# Fitting an antibody to an ArsR family regulator

A glutamate sits on one helix of this target, a negative charge in a stretch otherwise rich in leucine, valine, alanine and serine. The protein is an ArsR family transcriptional regulator from Spirochaetota, possibly just one domain of it, and the binder is an antibody Fv.

Target sequence: MITFKYGEALVWAVRDPERSRIIRLLAERRAHVSDIEQELGIPAHRVVSHLELLASVNLVEHTVTADTYPEYTVSRSMRPLINNYLAIGTQQTGENYPRARS

Starting antibody: VH: EVQLVESGGDLVKPGGSLKLSCAASGFNFGNYAMSWVRQTPDKRLEWVATISGKRGKTYYPDSVKGRFTISRDNAKNTLYLQMSSLKSEDSAMYYCARAFFFFRALFLYWGQGTLVTVSA VL: DIVMTQSPSSLTVTAGEKVTMSCTSSQSLYDPRLNSHFVTWYQQKPGQPPKVLIYWMEFRYSGVPDRFTGSGSGTDFTLTISSVQAEDLAVYYCQNGLNIPATFGGGTKLELK

Modelled complex:
Amino acid sequence: MITFKYGEALVWAVRDPERSRIIRLLAERRAHVSDIEQELGIPAHRVVSHLELLASVNLVEHTVTADTYPEYTVSRSMRPLINNYLAIGTQQTGENYPRARS
Amino acid sequence: EVQLVESGGDLVKPGGSLKLSCAASGFNFGNYAMSWVRQTPDKRLEWVATISGKRGKTYYPDSVKGRFTISRDNAKNTLYLQMSSLKSEDSAMYYCARAFFFFRALFLYWGQGTLVTVSA
Amino acid sequence: DIVMTQSPSSLTVTAGEKVTMSCTSSQSLYDPRLNSHFVTWYQQKPGQPPKVLIYWMEFRYSGVPDRFTGSGSGTDFTLTISSVQAEDLAVYYCQNGLNIPATFGGGTKLELK
């Protein structure tokens, strides 16, 4: 079992390229599993596994609506840290990457 | 680590009442739907109740509807099952479980259970 | 309600043998939005709660040995253990994960000689 301090969970989680892409998407907007699958091309069953892992270390959270399955977003408490991480990465890669909008 | 610890199981007479508790730790309890699942003496598994995380919406099968009430105290990280009008067919090991997808019941984490016996 | 029917009710096998057990549902468990069948397989060892082995018909949960394989389509589902180990002594349950009520099969008890 791996125990993480606040910032270490993010560094560890983003070592997986798929989890990194999921965190980027969820930092910009809420999404369902099917939205993540469609936009990122990651099979839904792997998306679910990544989301469970991210939730276990408090990087993402979800809501349940009355008539649909959950929407996911980055954890409110971790958002400043995640935003700083993504801003550093954006500067190093430039500004021309595609952005997903809802 | 996710931990779920049930308590409150006992021997009760038919028509009696009992309240079960489940202490949860290792996750953000208020964000997850929580369920009770029971295992009868013949080893059959039966879903008993679900409560959503934030809205507190409750769901029951017909077998317990009107007799059982699921509730939660998110400040105490505790799930409850109030049982009334107990019948012999309610005798079972009662498990607390965390659902992963609310309407796609997938019970990833289970407690060790608490035993309820209803006997004249 | 979706009825889940398991067979056989019990199996006795020798360690190292391949084991196959069946689960059928009274309605399709397929969800076209996720292109997945929502059947879950649980393992319950004596004196323990159930634990997830396979979710969405075919995907092994974290830490489950690759000797466990789930397959099927529509209403017919199979759990296979390619080479049974002594530690696999358990009851195996399938479960409808598509809708409420969450319904379970009656279980298949695996015993080793």

HC and LC mark the antibody's heavy and light chains, each numbered sequentially. Every step makes one or two replacements in the best design so far, called the reference, and is compared with it. All structures and outcomes here come from computation, and none from experiment.

## 1. HC Tyr32

The first step puts tryptophan in place of HC Tyr32, in CDR-H1. The starting antibody has no reliable placement on the target, so the tyrosine has no known partners.

The variant ranks worse. It cannot be placed reliably either, and whether the larger ring is a poor fit remains a guess.

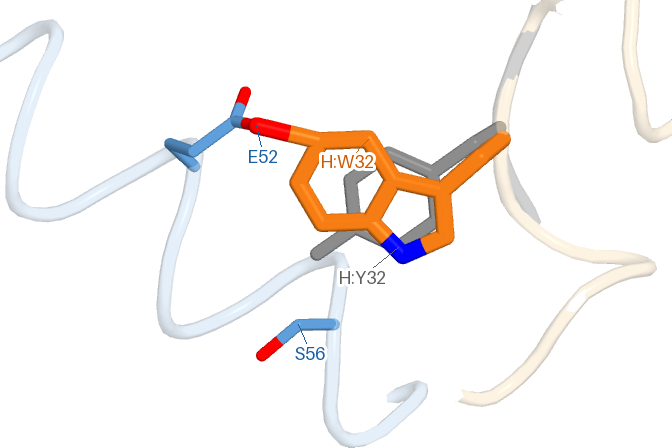
Tryptophan (orange) in place of HC Tyr32 (gray, overlaid on the new pose), with target Glu52 and Ser56 (blue). Dashes in these pictures mark polar contacts in a single prediction; some don't hold up in repeat predictions, and the text doesn't count them.

## 2. LC Asn35

Serine goes in place of LC Asn35, a CDR-L1 residue whose contacts are unknown.

The ranking hardly moves. The pose is still uncertain, and exchanging one small polar side chain for another may simply change little.

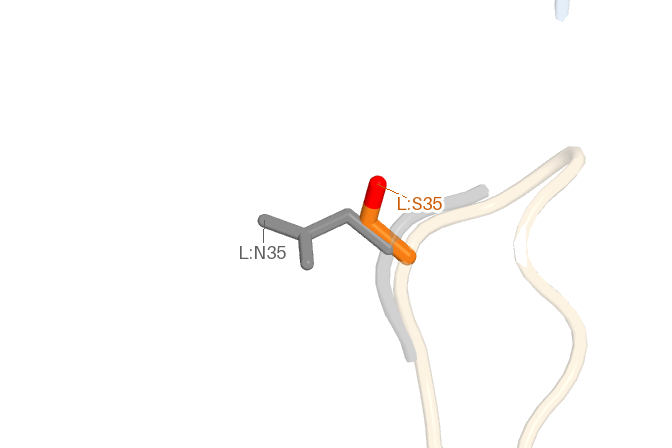
Serine in place of LC Asn35, with no target residue near enough to draw.

## 3. HC Phe100 and LC Leu34

This step combines tryptophan in place of HC Phe100, in CDR-H3, with lysine in place of LC Leu34, in CDR-L1. Neither original has established contacts.

The pair is predicted to diminish binding. No dependable pose emerges, and either the added bulk or the added charge could be responsible.

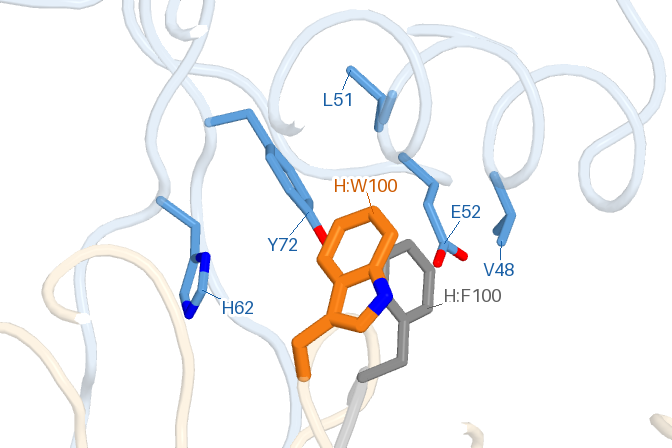
Tryptophan in place of HC Phe100, with target Val48, Leu51, Glu52, His62 and Tyr72.

## 4. HC Phe103

Methionine in place of HC Phe103 trades a CDR-H3 ring, its partners unknown, for a flexible hydrophobic chain.

Predicted binding stays about level. Placement remains unresolved, but the result suggests that this ring is dispensable.

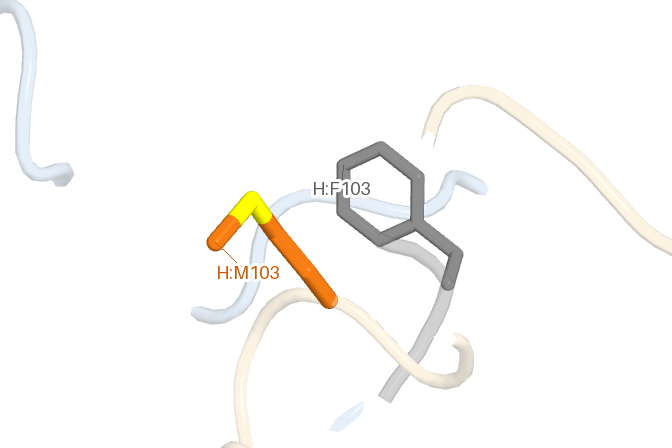
Methionine in place of HC Phe103 (overlaid), with no target residue within drawing range.

## 5. HC Phe103 and HC Leu108

CDR-H3 receives tyrosine in place of both HC Phe103 and HC Leu108, neither of which has a defined contact.

By the model, this design is about as likely to bind as the reference. The new hydroxyls seem tolerated, though the pose is too uncertain to show why.

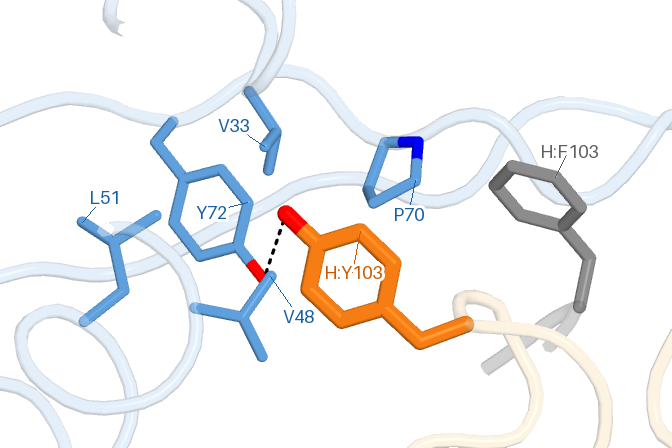
Tyrosine in place of HC Phe103 (overlaid), with target Val33, Val48, Leu51, Pro70 and Tyr72.

## 6. LC Trp56 and LC Phe59

In CDR-L2, arginine goes in place of LC Trp56 and asparagine in place of LC Phe59. What the two rings touch is unknown.

The result is a poorer predicted binder, with no settled pose. Losing aromatic surface is a plausible cause, but the two replacements cannot be separated.

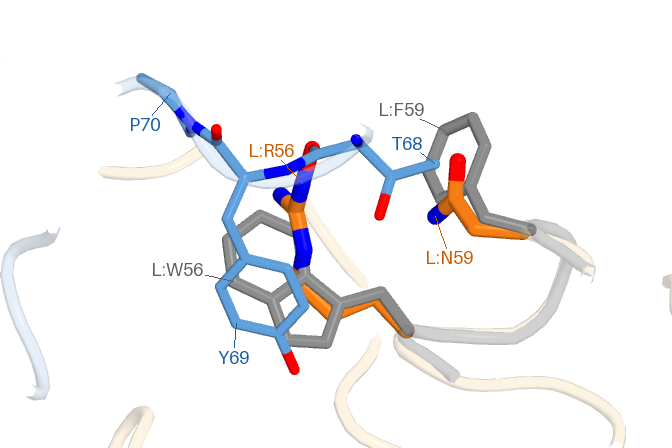
Arginine in place of LC Trp56 and asparagine in place of LC Phe59 (overlaid), with target Thr68, Tyr69 and Pro70.

## 7. HC Arg98 and HC Phe102

Next come asparagine in place of HC Arg98 and leucine in place of HC Phe102, both in CDR-H3 and both without assigned partners.

Together they are expected to hurt. The loop gives up a positive charge and a flat ring, and the uncertain pose cannot tell us which matters.

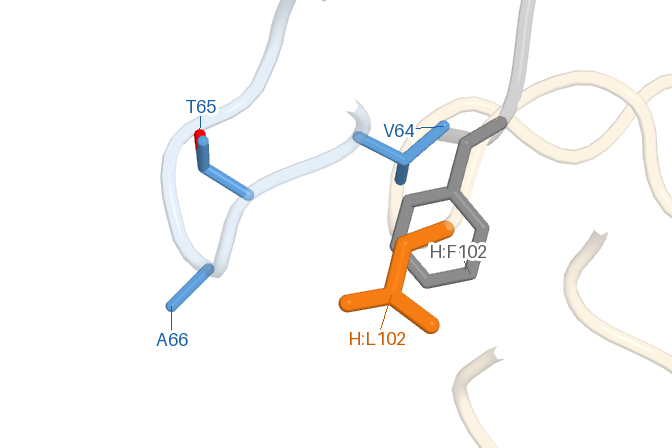
Leucine in place of HC Phe102, with target Val64, Thr65 and Ala66.

## 8. LC Tyr55

Leucine goes in place of LC Tyr55, a framework residue bordering CDR-L2, with no contacts yet defined.

The design ranks worse. There is no trustworthy pose to inspect, but this lone replacement suggests that the ring, its hydroxyl or both are useful.

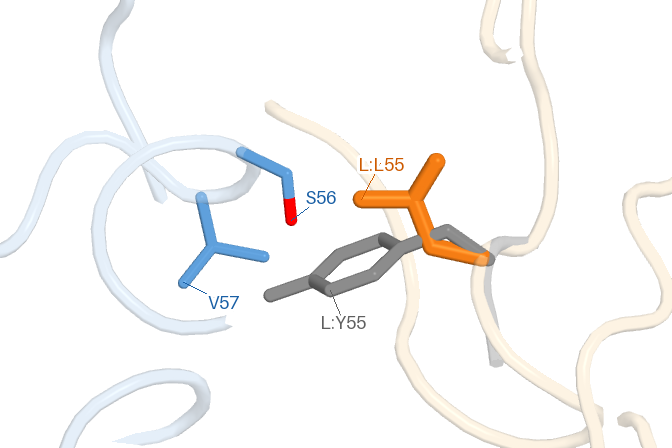
Leucine in place of LC Tyr55 (overlaid), with target Ser56 and Val57.

## 9. HC Arg98 and HC Phe102

Asparagine in place of HC Arg98 returns, now with isoleucine in place of HC Phe102. The originals' partners remain unknown.

This version is less likely to bind, by the model, and its position is unresolved. Both leucine and isoleucine have now accompanied a decline, but so has the shared asparagine.

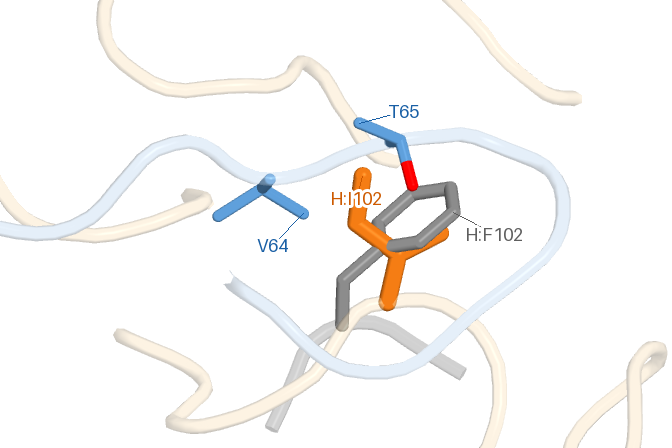
Isoleucine in place of HC Phe102, with target Val64 and Thr65.

## 10. HC Arg98 and LC Leu34

Here asparagine in place of HC Arg98 is paired with arginine in place of LC Leu34. Neither starting residue has a known contact.

Predicted binding diminishes, again without a credible pose. All three designs lacking HC Arg98 rank worse, which hints that it matters, although it is never replaced alone.

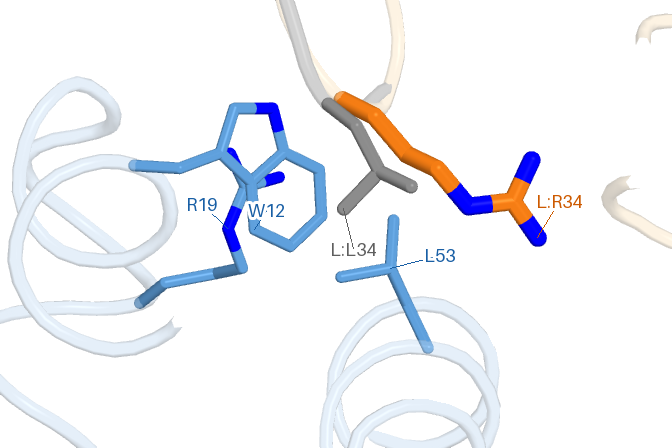
Arginine in place of LC Leu34 (overlaid), with target Trp12, Arg19 and Leu53.

## 11. HC Phe100 and HC Phe102

Isoleucine in place of HC Phe100 and leucine in place of HC Phe102 make two CDR-H3 side chains smaller but still hydrophobic. Their contacts are undetermined.

The combination is expected to hurt, and the pose stays unclear. Hydrophobicity alone may not substitute for the size and shape of at least one ring.

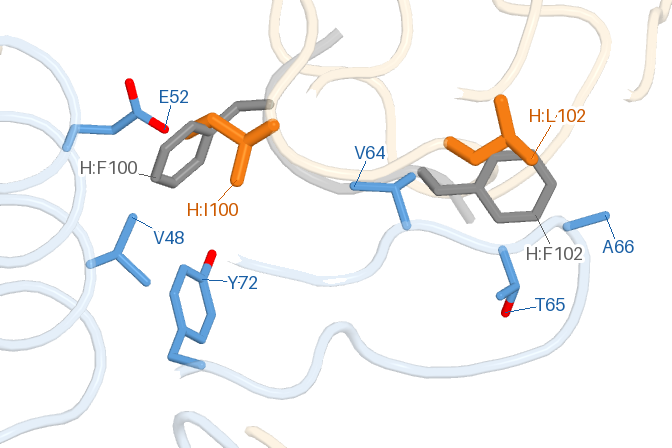
Isoleucine in place of HC Phe100 and leucine in place of HC Phe102, with target Val48, Glu52, Val64 and Tyr72.

## 12. HC Arg104 and LC Leu34

This step puts tyrosine in place of HC Arg104, in CDR-H3, and methionine in place of LC Leu34. Neither old side chain has identified partners.

It yields a poorer predicted binder, with no firm placement to explain why. Lysine, arginine and methionine at LC position 34 have all appeared in worse designs, always beside another replacement.

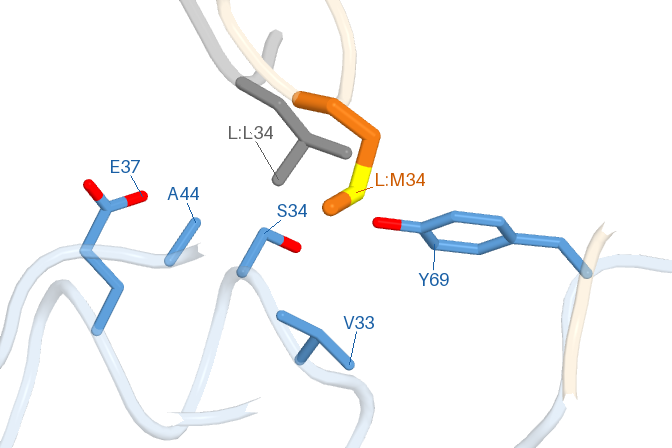
Methionine in place of LC Leu34, with target Val33, Ser34, Glu37, Ala44 and Tyr69.

## 13. HC Asn28

Alanine goes in place of HC Asn28, shortening a CDR-H1 side chain whose contacts are unknown.

The replacement is predicted to boost binding, and the design becomes the reference. The antibody now has a confident pose, in which HC Ala28 rests against target Asn58 and forms a backbone-to-backbone hydrogen bond with target Ser56. A small methyl group probably lets the two main chains approach more easily than asparagine does.

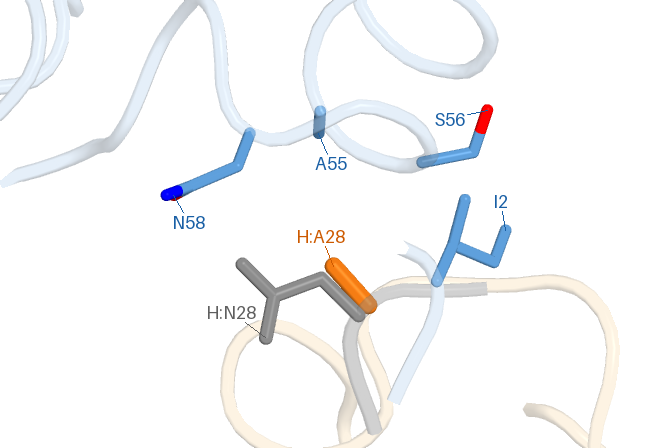
Alanine in place of HC Asn28 (overlaid), with target Ile2, Ala55, Ser56 and Asn58.

## 14. LC Phe59

With HC Ala28 carried forward, tyrosine goes in place of LC Phe59, whose ring lies against target His45.

The variant ranks about the same, so the reference stands. The tyrosine keeps that contact, while LC Tyr55 loses its own packing against the histidine. The extra hydroxyl appears to offer no net benefit.

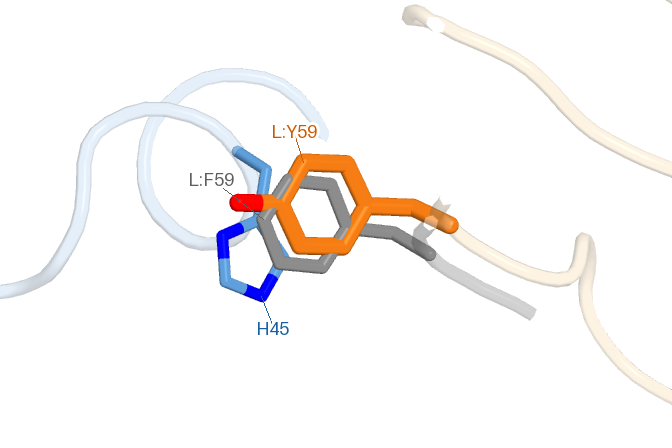
Tyrosine in place of LC Phe59, with target His45.

## 15. HC Tyr32 and HC Arg55

This step brings phenylalanine in place of HC Tyr32 and glutamate in place of HC Arg55, in CDR-H2. The tyrosine hydrogen-bonds to the side chain of target Glu52 and the backbones of Glu52 and Ser56, and leans on target Ala55 and Ser56. The arginine only grazes target Val64.

The design ranks far better and takes over as the reference. HC Phe32 gives up the hydrogen bonds but sits against target Glu52, Ala55 and Ser56. HC Glu55 brushes target Thr63 and Val64, and HC Phe101 gains contact with target Pro70.

Burying a hydroxyl costs its interactions with water, so a plain ring may suit this helix better, while step 1 hints that a larger ring does not. The charge reversal could also contribute, and neither replacement can claim the gain alone.

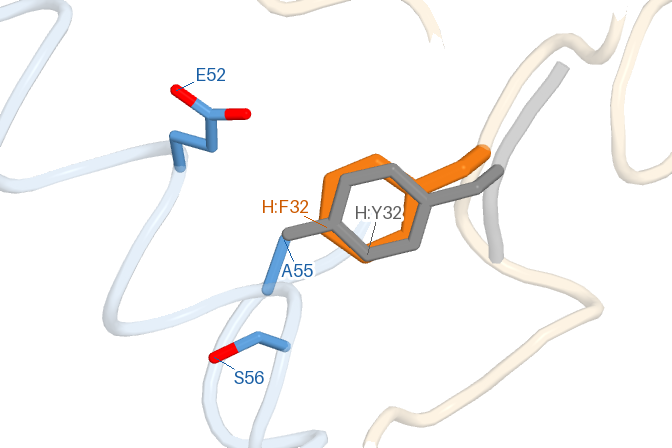
Phenylalanine in place of HC Tyr32, with target Glu52, Ala55 and Ser56.

## 16. HC Gly53 and HC Phe103

Serine goes in place of both HC Gly53, in CDR-H2, and HC Phe103. The glycine makes no consistent target contact, while the phenylalanine nestles against target Val64 and Thr68.

This is a better predicted binder, and both serines join the reference. HC Ser53 just reaches target His62, and HC Ser103 has no lasting contact. Nearby, HC Lys54 gains a hydrogen bond to the backbone of target His62. HC Phe101 leaves target Pro70, meets target Leu51 and gains a backbone hydrogen bond with target Glu52.

The benefit seems indirect: one or both serines may help the loops settle. That fits the earlier tolerance of methionine and tyrosine at HC position 103.

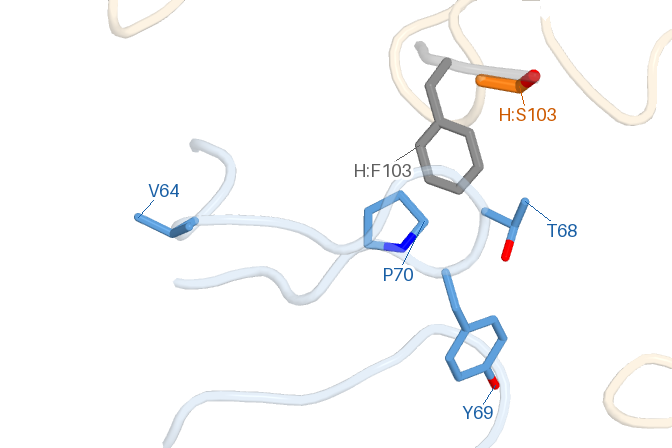
Serine in place of HC Phe103, with target Val64, Thr68, Tyr69 and Pro70.

## 17. HC Lys54 and HC Phe102

Arginine goes in place of HC Lys54, and leucine in place of HC Phe102. The lysine forms a salt bridge with target Glu61 and a hydrogen bond to the backbone of target His62. The phenylalanine fits against target Val33, Val48 and Pro70.

The pair is predicted to diminish binding and is not kept. HC Arg54 retains the salt bridge but loses the hydrogen bond and approaches the like charge of target Arg76. HC Leu102 merely skims target Val64. HC Phe101 loses its backbone bond with target Glu52 and its contacts with target Val60 and Glu61, though HC Asn31 gains contacts with target Ala55 and Val60. Charge repulsion and a vacated hydrophobic patch are both plausible causes.

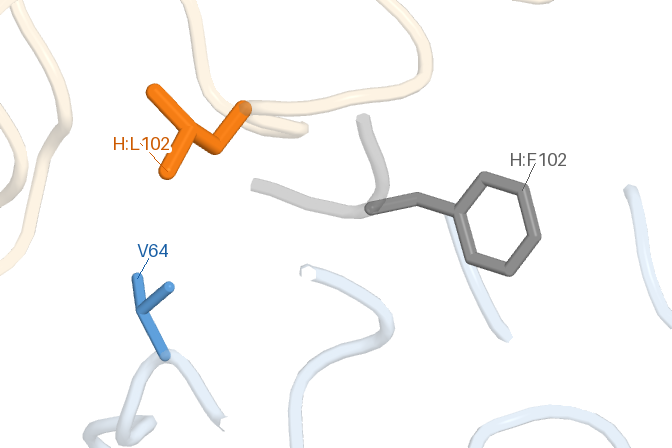
Leucine in place of HC Phe102 (overlaid), with target Val64.

## What this target wants

The best design comes from step 16 and ranks far better than the start, with a confidently predicted interface. It carries HC Ala28, Phe32, Ser53, Glu55 and Ser103, and an unchanged LC.

Final antibody: VH: EVQLVESGGDLVKPGGSLKLSCAASGFAFGNFAMSWVRQTPDKRLEWVATISSKEGKTYYPDSVKGRFTISRDNAKNTLYLQMSSLKSEDSAMYYCARAFFFSRALFLYWGQGTLVTVSA VL: DIVMTQSPSSLTVTAGEKVTMSCTSSQSLYDPRLNSHFVTWYQQKPGQPPKVLIYWMEFRYSGVPDRFTGSGSGTDFTLTISSVQAEDLAVYYCQNGLNIPATFGGGTKLELK

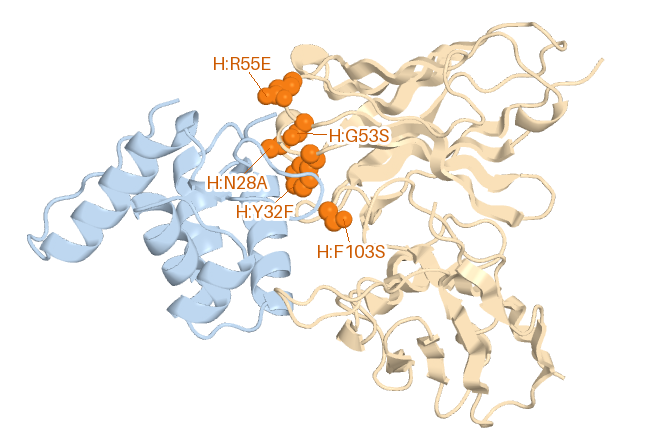
The final complex, with the target pale blue, the antibody pale orange and the replaced side chains as orange spheres.

The predictions favor an aromatic center in CDR-H3. HC Phe100 meets target Val48 and Glu52, and HC Phe102 covers target Val33, Val48 and Pro70. HC Phe101, never itself varied, reaches from target Leu51, Glu52 and Ala55 across to Val60, Glu61, His62 and Tyr72. Positive side chains complement the target's acids: HC Arg98 pairs with Glu52, and HC Lys54 with Glu61.

Around target Ala55, Ser56 and Asn58, the model prefers a small residue at HC position 28, and the best design has a plain phenyl ring at HC position 32. LC Tyr55, Trp56 and Phe59 surround target His45, with the tyrosine also hydrogen-bonding to target Ser49. LC Leu34 supplies a hydrophobic contact with target Val33, Ser34 and Tyr69. HC position 103 needs no ring.

The clearest things to avoid, by these predictions, are tryptophan in place of HC Tyr32 and leucine in place of LC Tyr55, each of which ranks worse alone. Paired replacements also caution against shrinking HC Phe100 or Phe102, removing the charge of HC Arg98, lengthening HC Lys54, replacing LC Leu34 or stripping the rings from CDR-L2.